# Nanobody mutations at a helix-and-strand site on Host factor-I protein

An aspartate, set in a strand between a methionine and a valine, is the most distinctive residue of this site on Host factor-I protein, the bacterial RNA chaperone Hfq. Nearby lie the aromatic side chains of the target's N-terminal helix. The binder is a nanobody (VHH), numbered sequentially rather than by an antibody scheme. All structures and outcomes here come from computational prediction, not measurement.

Target sequence: MKYMHMFFDSILMYLEHYEMPCTFVLSNGKPLKGKVVGRDKYMIYVETEEKQHFLFKSNVMDVIPNEKIDLKTAKESVKNHLSKKTRSGI

Starting nanobody: DVQLQESGGGLVQAGGSLRLSCAASGSTEAIISIGWWRQAPGKEREFVARIGYEGSIYLADSVKGRFTISIDSAENTLALQMNRLKPEDTAVYYCFAGALGFYWGQGTQVTVSS

The two are predicted to dock like this:
């Protein structure tokens, strides 16, 4: 089955790296304001002012950054980030 | 930005079928969910179907077993196959996308006569 292979994972990496505040729109329509502080294969780790949340990526209808993102720039940032990043904790 | 254009609406008799299409253009790589909502006259807009991350599919209970949602990623088109249509399915059907903001199509009318 074909999935939508949009740059969602790359966008999450970008949002995490720049610590950009976002609104996550969940499947029930409720907004959650916070920033990406981590992720794994299935989940996004979001920190709000007072709590951490673990969101399934499949439960997210949209992510609305507080600032408009240039997708071309975000794609290039991910490439540069990967070439410079070292594995820590391994 | 994402632009969405619906097509395939029309008049059909109860028990019949229609296939709606939604063509997506613009920054479609940013789409993380895409789907259909509908609004009958005098009612609130209601969820019909959605495809999300990794192709996860969600259908409203009222359409399960009758409607099928799919994507052609090569053509960036979303389809809604509507079978065994009922008069209560009569509504304007809107394509929507979550893509770093919400984007809506103009809507296409579906009318199911008895």
């Amino acid at each position: 089955m074909k999935y939508m292979h949009m740059f969602f994972d790359s966008i999450l990496m970008y949002l995490e790296h720049y610590e950009m505040p976002c609104t996550f729109v969940l499947s029930n329509g409720k907004p959650l304001k916070g920033k990406v502080v981590g992720r794994d294969k299935y989940m996004i780790y979001v920190e709000t002012e007072e709590k951490q949340h673990f969101l399934f990526k499949s439960n997210v209808m949209d992510v609305i950054p507080n600032e408009k993102i240039d997708l071309k720039t975000a794609k290039e940032s991910v490439k540069n980030h990967l070439s410079k990043k070292t594995r820590s904790g391994i | 930005d994402v632009q969405l254009q619906e097509s395939g609406g029309g008049l059909v008799q109860a028990g019949g079928s229609l296939r709606l299409s939604c063509a997506a253009s613009g920054s479609t790589e940013a789409i993380i969910s895409i789907g259909w909502w509908r609004q009958a006259p005098g009612k609130e807009r209601e969820f019909v179907a959605r495809i999300g991350y990794e192709g996860s599919i969600y259908l409203a209970d009222s359409v399960k077993g009758r409607f099928t949602i799919s994507i052609d990623s090569a053509e960036n088109t979303l389809a809604l196959q509507m079978n065994r249509l009922k008069p209560e399915d009569t509504a304007v059907y809107y394509c929507f996308a979550g893509a770093l903001g919400f984007y809506w199509g103009q809507g296409t009318q579906v009318t199911v006569s008895s």

In the starting model, the backbone of CDR3 residues 99 to 102 hydrogen-bonds to that aspartate, the target's D62. In CDR1, I32 rests against the target's F8, M61 and D62, while S33 bonds to the backbone of M61. CDR2 reaches the target's S27, F8, D9, K57 and S58. Each candidate adds one mutation to the working design, meaning the best nanobody so far, and is compared with it.

## Candidate 1: L100Y

In the L100Y variant, predicted recognition of the target is better. The CDR3 leucine lies against the target's P65, whereas tyrosine reaches F8, I11, V63 and L71 and keeps the backbone hydrogen bond to D62. The larger ring probably fills the hydrophobic space between helices and strand more completely. Some contacts elsewhere disappear, including the bond from the F102 backbone to the target's D62. L100Y enters the working design.

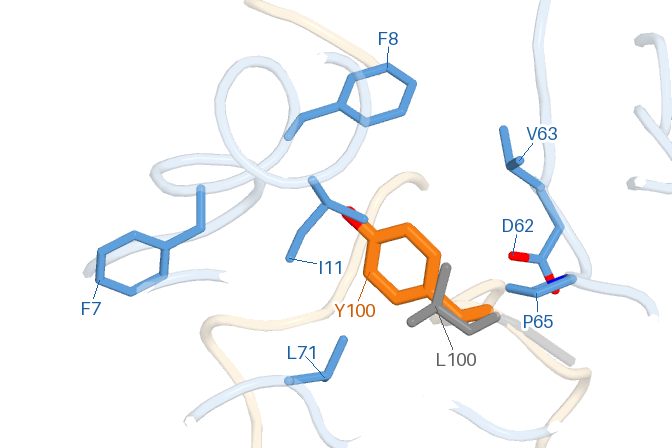
L100Y near the target's F8, I11, D62, V63, P65 and L71, with the old side chain gray, the new one orange and target residues blue. In every panel, a dashed line is a polar contact in that particular model; only those that persist from model to model count as bonds in the text.

## Candidate 2: S33K

Relative to the working design, S33K seems to strongly disfavor complex formation in the prediction. This CDR1 serine sits against the target's M61 and hydrogen-bonds to its backbone. With lysine, no reliable binding arrangement emerges. A long, charged side chain plausibly cannot fit where the serine lies so close to the strand, and S33 stays.

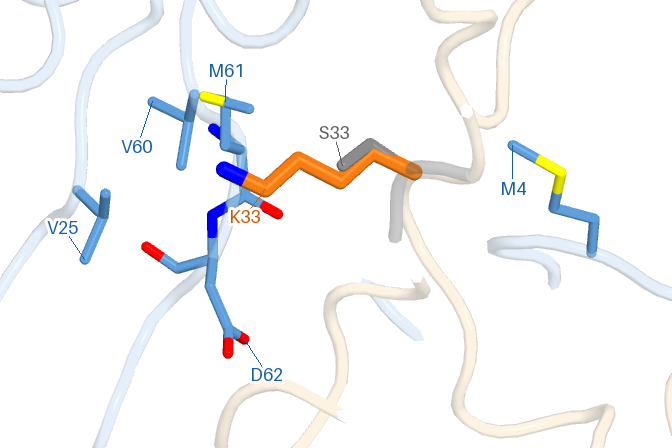
S33K laid onto the earlier design's pose, near the target's V25, V60, M61 and D62.

## Candidate 3: S33F

Predicted binding with S33F worsens sharply. Phenylalanine might seem a good partner for the target's M61, but it is bulky and has no hydroxyl to offer the strand backbone. Again the complex cannot be modelled with confidence. Since charged and nonpolar replacements fare alike, limited room or the loss of serine's hydrogen bond is the likely cause. The mutation is dropped.

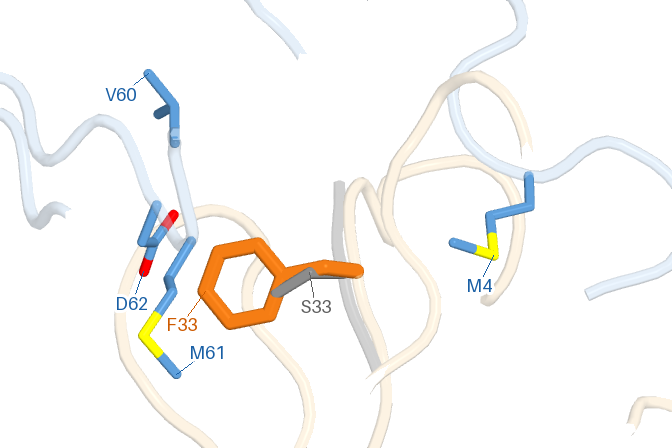
S33F laid onto the earlier design's pose, near the target's M4, V60, M61 and D62.

## Candidate 4: F96D

The F96D variant's computed binding falls far short of the working design's. F96, at the base of CDR3, contacts the target's M61, and the aspartate variant has no dependable pose. A carboxylate is a poor neighbor for methionine, and removing the ring may also undermine the loop's support. F96 is retained.

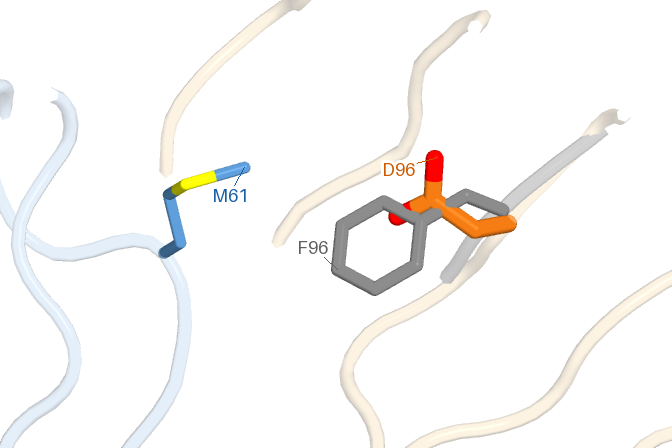
F96D laid onto the earlier design's pose, beside the target's M61.

## Candidate 5: G55L

In the G55L variant, modelled recognition of the target is intact. The CDR2 glycine only grazes the target's H5, and leucine makes similarly faint contact with M4 and H5. The added hydrophobic surface apparently stays too far out to be buried, and the working design keeps glycine.

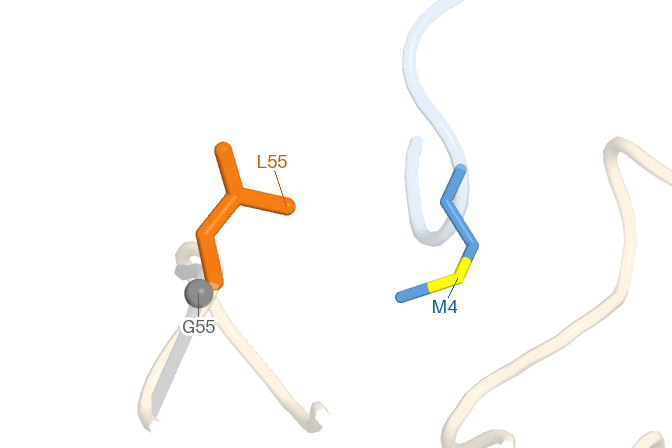
G55L beside the target's M4.

## Candidate 6: F102R

Compared with the working design, F102R is predicted to favor complex formation. The CDR3 phenylalanine lies on the target's V25 and D62, while arginine leans on I64, farther along the strand that carries D62. Arginine's long aliphatic stem can cover a nonpolar side chain while leaving its charge in solvent. No salt bridge to D62 appears, and the contacts alone do not clearly explain the gain. F102R is carried forward with L100Y.

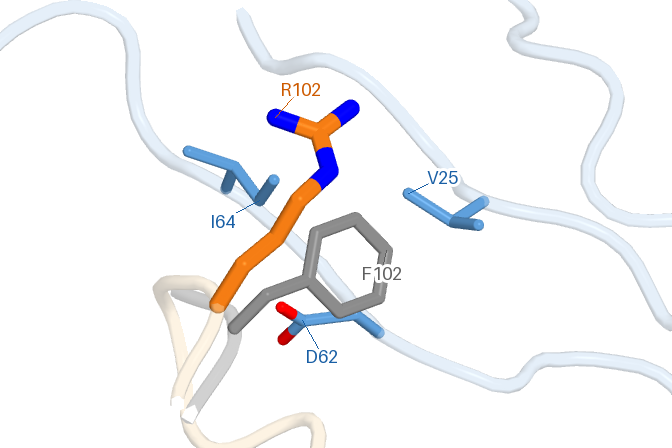
F102R with the target's V25, D62 and I64.

## Candidate 7: E54T

Predicted binding with E54T holds. In CDR2, glutamate brushes the target's H5, whereas the shorter threonine settles against S58. Nearby hydrogen bonds from the nanobody's R50 and Y58 rearrange around the target's S27 and S58, and F96 loses contact with the target's M61. These exchanges bring no clear net benefit, so E54 remains.

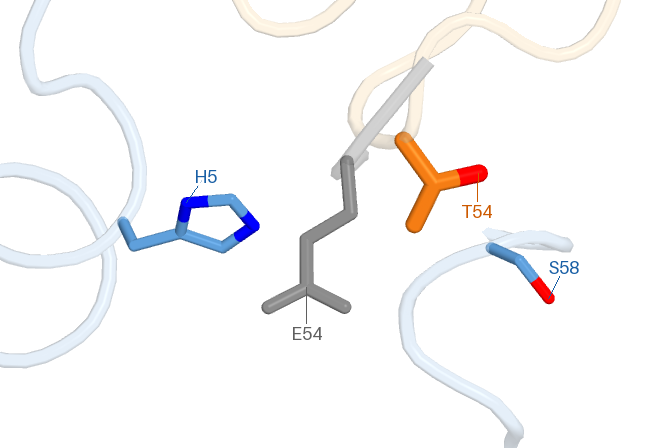
E54T with the target's H5 and S58.

## Candidate 8: Y53L

The Y53L variant's expected binding parallels that of the working design. This CDR2 tyrosine spans the target's H5, F8 and K57, of which leucine keeps only F8. R50 also gives up its hydrogen bonds to the target's S27 and S58, while the nanobody's Y58 gains one to the S58 backbone. The tyrosine ring thus appears dispensable, but replacing it offers no advantage and it stays.

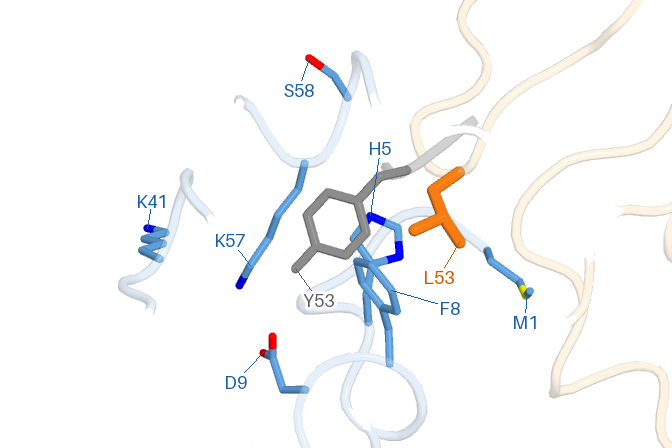
Y53L near the target's H5, F8, D9, K57 and S58.

## Candidate 9: Y100L

In the Y100L variant, predicted recognition of the target is much poorer. Restoring leucine, now alongside R102, preserves the backbone bond to the target's D62 and the contact with I11 but gives up F8, V63 and L71. New contacts elsewhere, including those of I31 and N76 with the target's M1, do not compensate. The result supports the inference that the ring's reach across the hydrophobic patch matters. Y100 is kept.

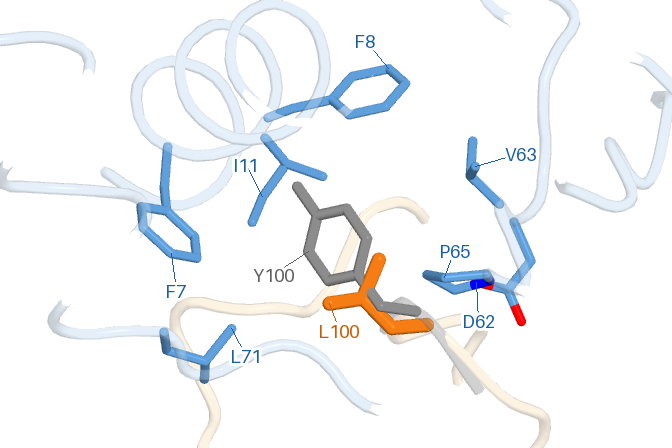
Y100L among the target's F8, I11, D62, V63 and L71.

## Candidate 10: E29D

Against the working design, E29D seems to leave modelled complex formation unaffected. Either acidic side chain at this CDR1 position lies against the target's F7, and aspartate adds a salt bridge to K75. Exposed ion pairs often yield little because water competes for both charges, which may be the case here. The mutation is not adopted.

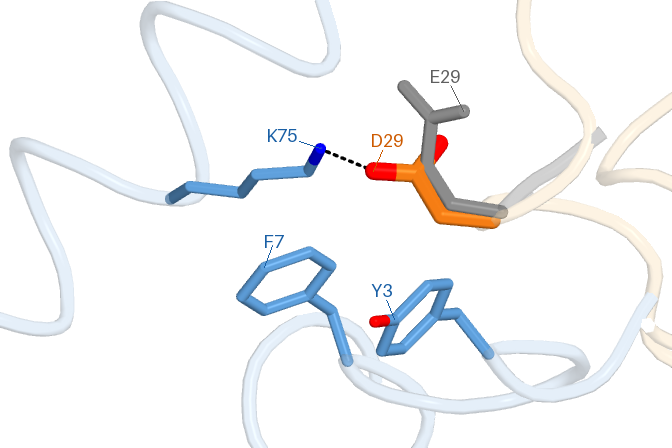
E29D with the target's Y3, F7 and K75.

## Candidate 11: I32Y

Computed binding with I32Y worsens greatly. The CDR1 isoleucine nestles among the target's F8, D62 and V63, where helix and strand meet. With tyrosine, the prediction finds no convincing placement for the nanobody. This space probably suits a compact, branched side chain better than a long, rigid ring, and I32 stays.

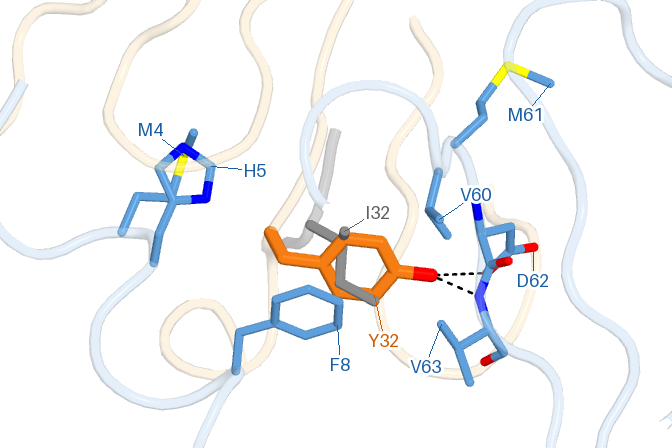
I32Y near the target's H5, F8, M61, D62 and V63.

## Candidate 12: Y58Q

The Y58Q variant is predicted to outperform the working design in binding the target. The CDR2 tyrosine hydrogen-bonds to the target's N59, whereas glutamine only skims S27. R50 also loses its bonds to the target's S27 and S58, and F96 loses contact with M61. These losses do not explain the improvement, although a flexible polar side chain may simply be easier to accommodate beside this polar edge. Y58Q joins L100Y and F102R in the working design.

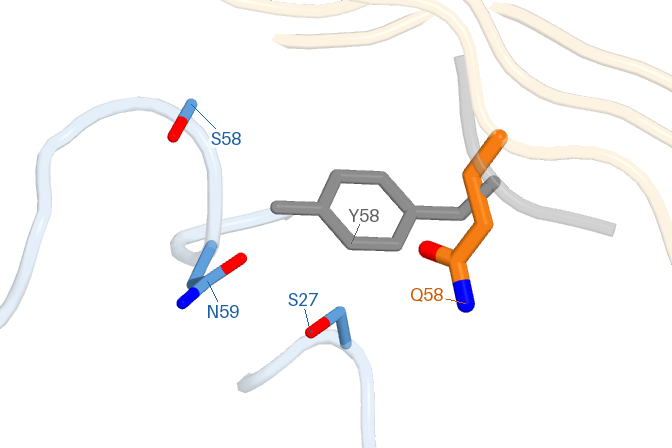
Y58Q with the target's S27, S58 and N59.

## Candidate 13: I32W

In the I32W variant, modelled recognition of the target is far poorer. Like isoleucine, tryptophan touches the target's F8, M61 and D62. It trades V63 for H5 and V60 and adds a hydrogen bond to D62. Meanwhile, E29 and A30 lose the target's F7, with E29 pairing with K75 instead, and Y53 loses H5. As with tyrosine, the ring seems too large, here gaining contacts at its neighbors' expense. Isoleucine is retained.

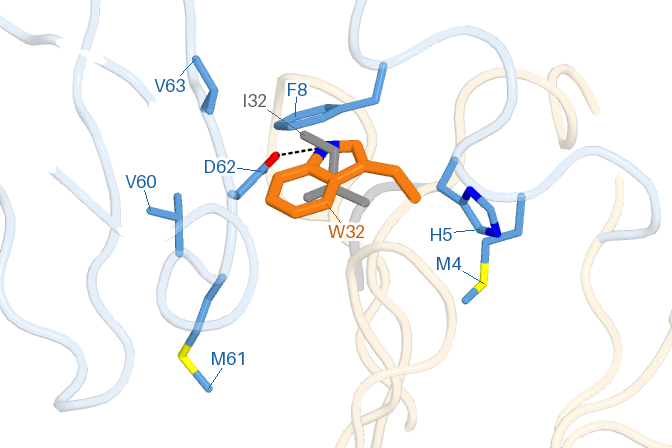
I32W among the target's H5, F8, V60, M61, D62 and V63.

## Candidate 14: A30V

Relative to the working design, A30V makes little difference to predicted complex formation. The CDR1 alanine rests on the target's F7, while valine makes only glancing contact with I11 and K75. Y100 loses the target's F7, F8 and L71, but new polar links form from E29 to the target's K75, from I31 to the H5 backbone and from Q58 to the S27 backbone. Gains and losses may offset each other, and A30 remains.

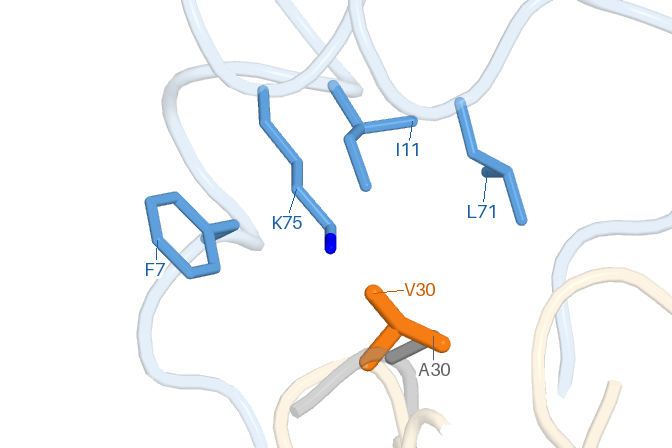
A30V near the target's F7, I11, L71 and K75.

## Candidate 15: Y100L

Expected binding with Y100L worsens, this time in a nanobody carrying Q58. Tyrosine covers the target's F7, F8, I11, V63 and L71. Leucine reaches only I11 and I69, although its backbone still bonds to D62. The nanobody shifts on the target, and A30 picks up L71. Again the smaller side chain appears to leave the patch underfilled, so Y100 stays.

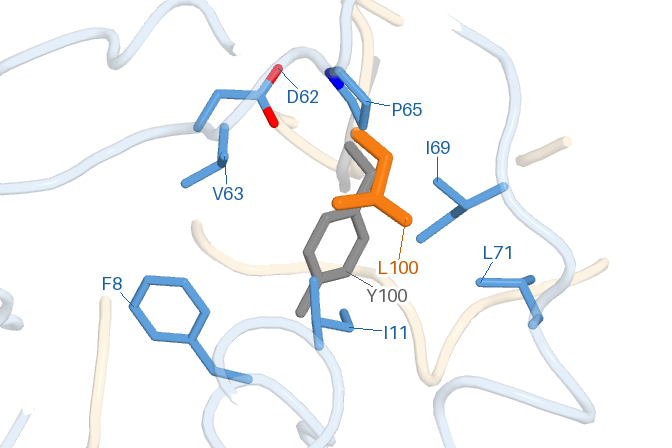
Y100L near the target's F8, I11, D62, V63, I69 and L71.

## Candidate 16: G52F

The G52F variant's predicted binding underperforms the working design's by a wide margin. This CDR2 glycine has no consistent contact with the target. Phenylalanine meets the target's S27, S58 and M61, while Y53 gains M4 and E54 gains S58. The added contacts do not account for the decline. The ring may crowd a largely polar surface, or the loop may need glycine's backbone freedom. G52 is kept.

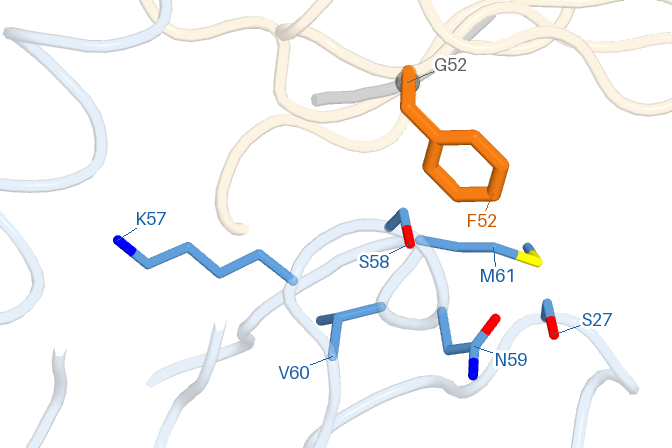
G52F beside the target's S27, S58, N59 and M61.

## Candidate 17: Y53R

In the Y53R variant, computed recognition of the target is essentially unchanged. Arginine retains tyrosine's contacts with the target's H5 and F8, adds a hydrogen bond to H5 and loses K57. Tyrosine, leucine and arginine all touch F8 and perform similarly, suggesting that some nonpolar surface at this CDR2 position is enough. The working design keeps Y53.

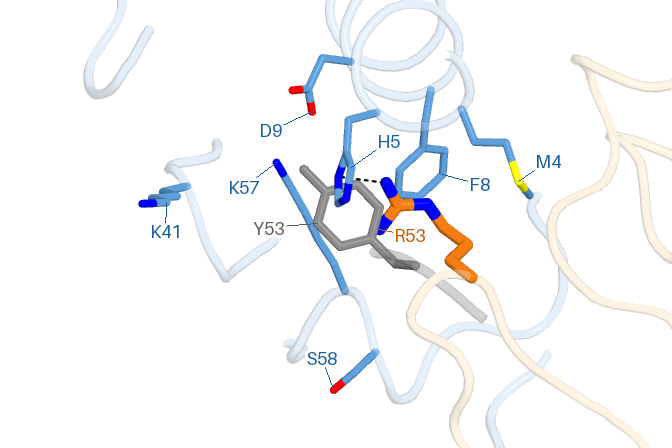
Y53R near the target's H5, F8, D9 and K57.

## Candidate 18: S27G

Beside the working design, S27G seems to leave predicted complex formation unaffected. Neither serine nor glycine at this position of the nanobody's CDR1 maintains contact with the target. Apart from a new contact between I51 and the target's M1, the interface changes little, and the mutation is not carried forward.

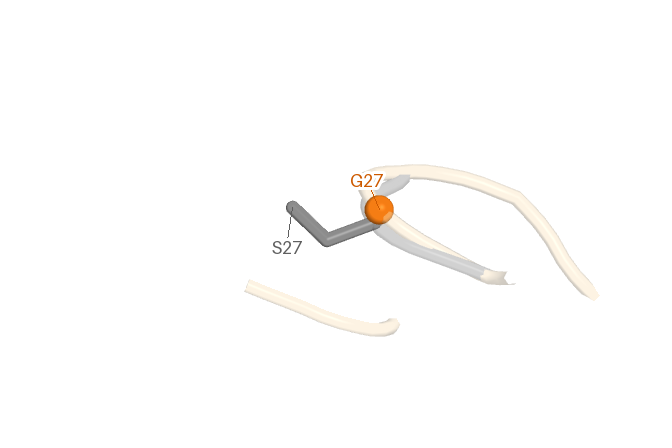
S27G in the nanobody, with no target residue close enough to be drawn.

## The final design

The best design overall is candidate 12, which combines L100Y, F102R and Y58Q. Its interface is modelled with confidence, and its predicted binding is far better than that of the starting nanobody.

Final nanobody: DVQLQESGGGLVQAGGSLRLSCAASGSTEAIISIGWWRQAPGKEREFVARIGYEGSIQLADSVKGRFTISIDSAENTLALQMNRLKPEDTAVYYCFAGAYGRYWGQGTQVTVSS

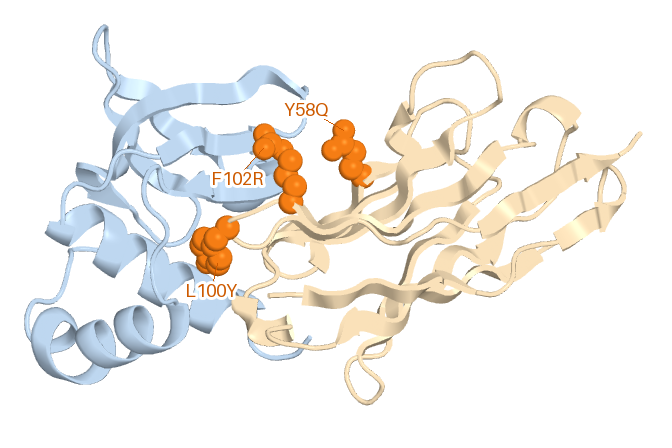
The whole final complex, with the target pale blue, the nanobody pale orange and the side chains that differ from the start as orange spheres.

## What the predictions favor at this site

The predictions favor a binder that follows the target's M61–I64 strand and covers the hydrophobic patch beside it. The backbone of nanobody residues 99 to 101 hydrogen-bonds to the target's D62, and tyrosine at 100 spans F7, F8, I11, V63 and L71 more effectively than leucine. In CDR1, the models prefer compact isoleucine at 32, between the target's F8 and the strand, and small, polar serine at 33, against the M61 backbone.

Toward the edges, flexible polar side chains are favored, with arginine at nanobody position 102 along the target's I64 and glutamine at 58, though the reasons are less certain. Nanobody positions 27, 29, 30, 53, 54 and 55 tolerate the replacements tried without clear benefit.

The predictions argue against large aromatics at nanobody position 32, bulky side chains at 33, phenylalanine in place of G52 and aspartate in place of F96. Added contacts alone are a poor guide, since the modelled interface loses most where a side chain seems too large or chemically unsuited for its place, or leaves the hydrophobic patch underfilled.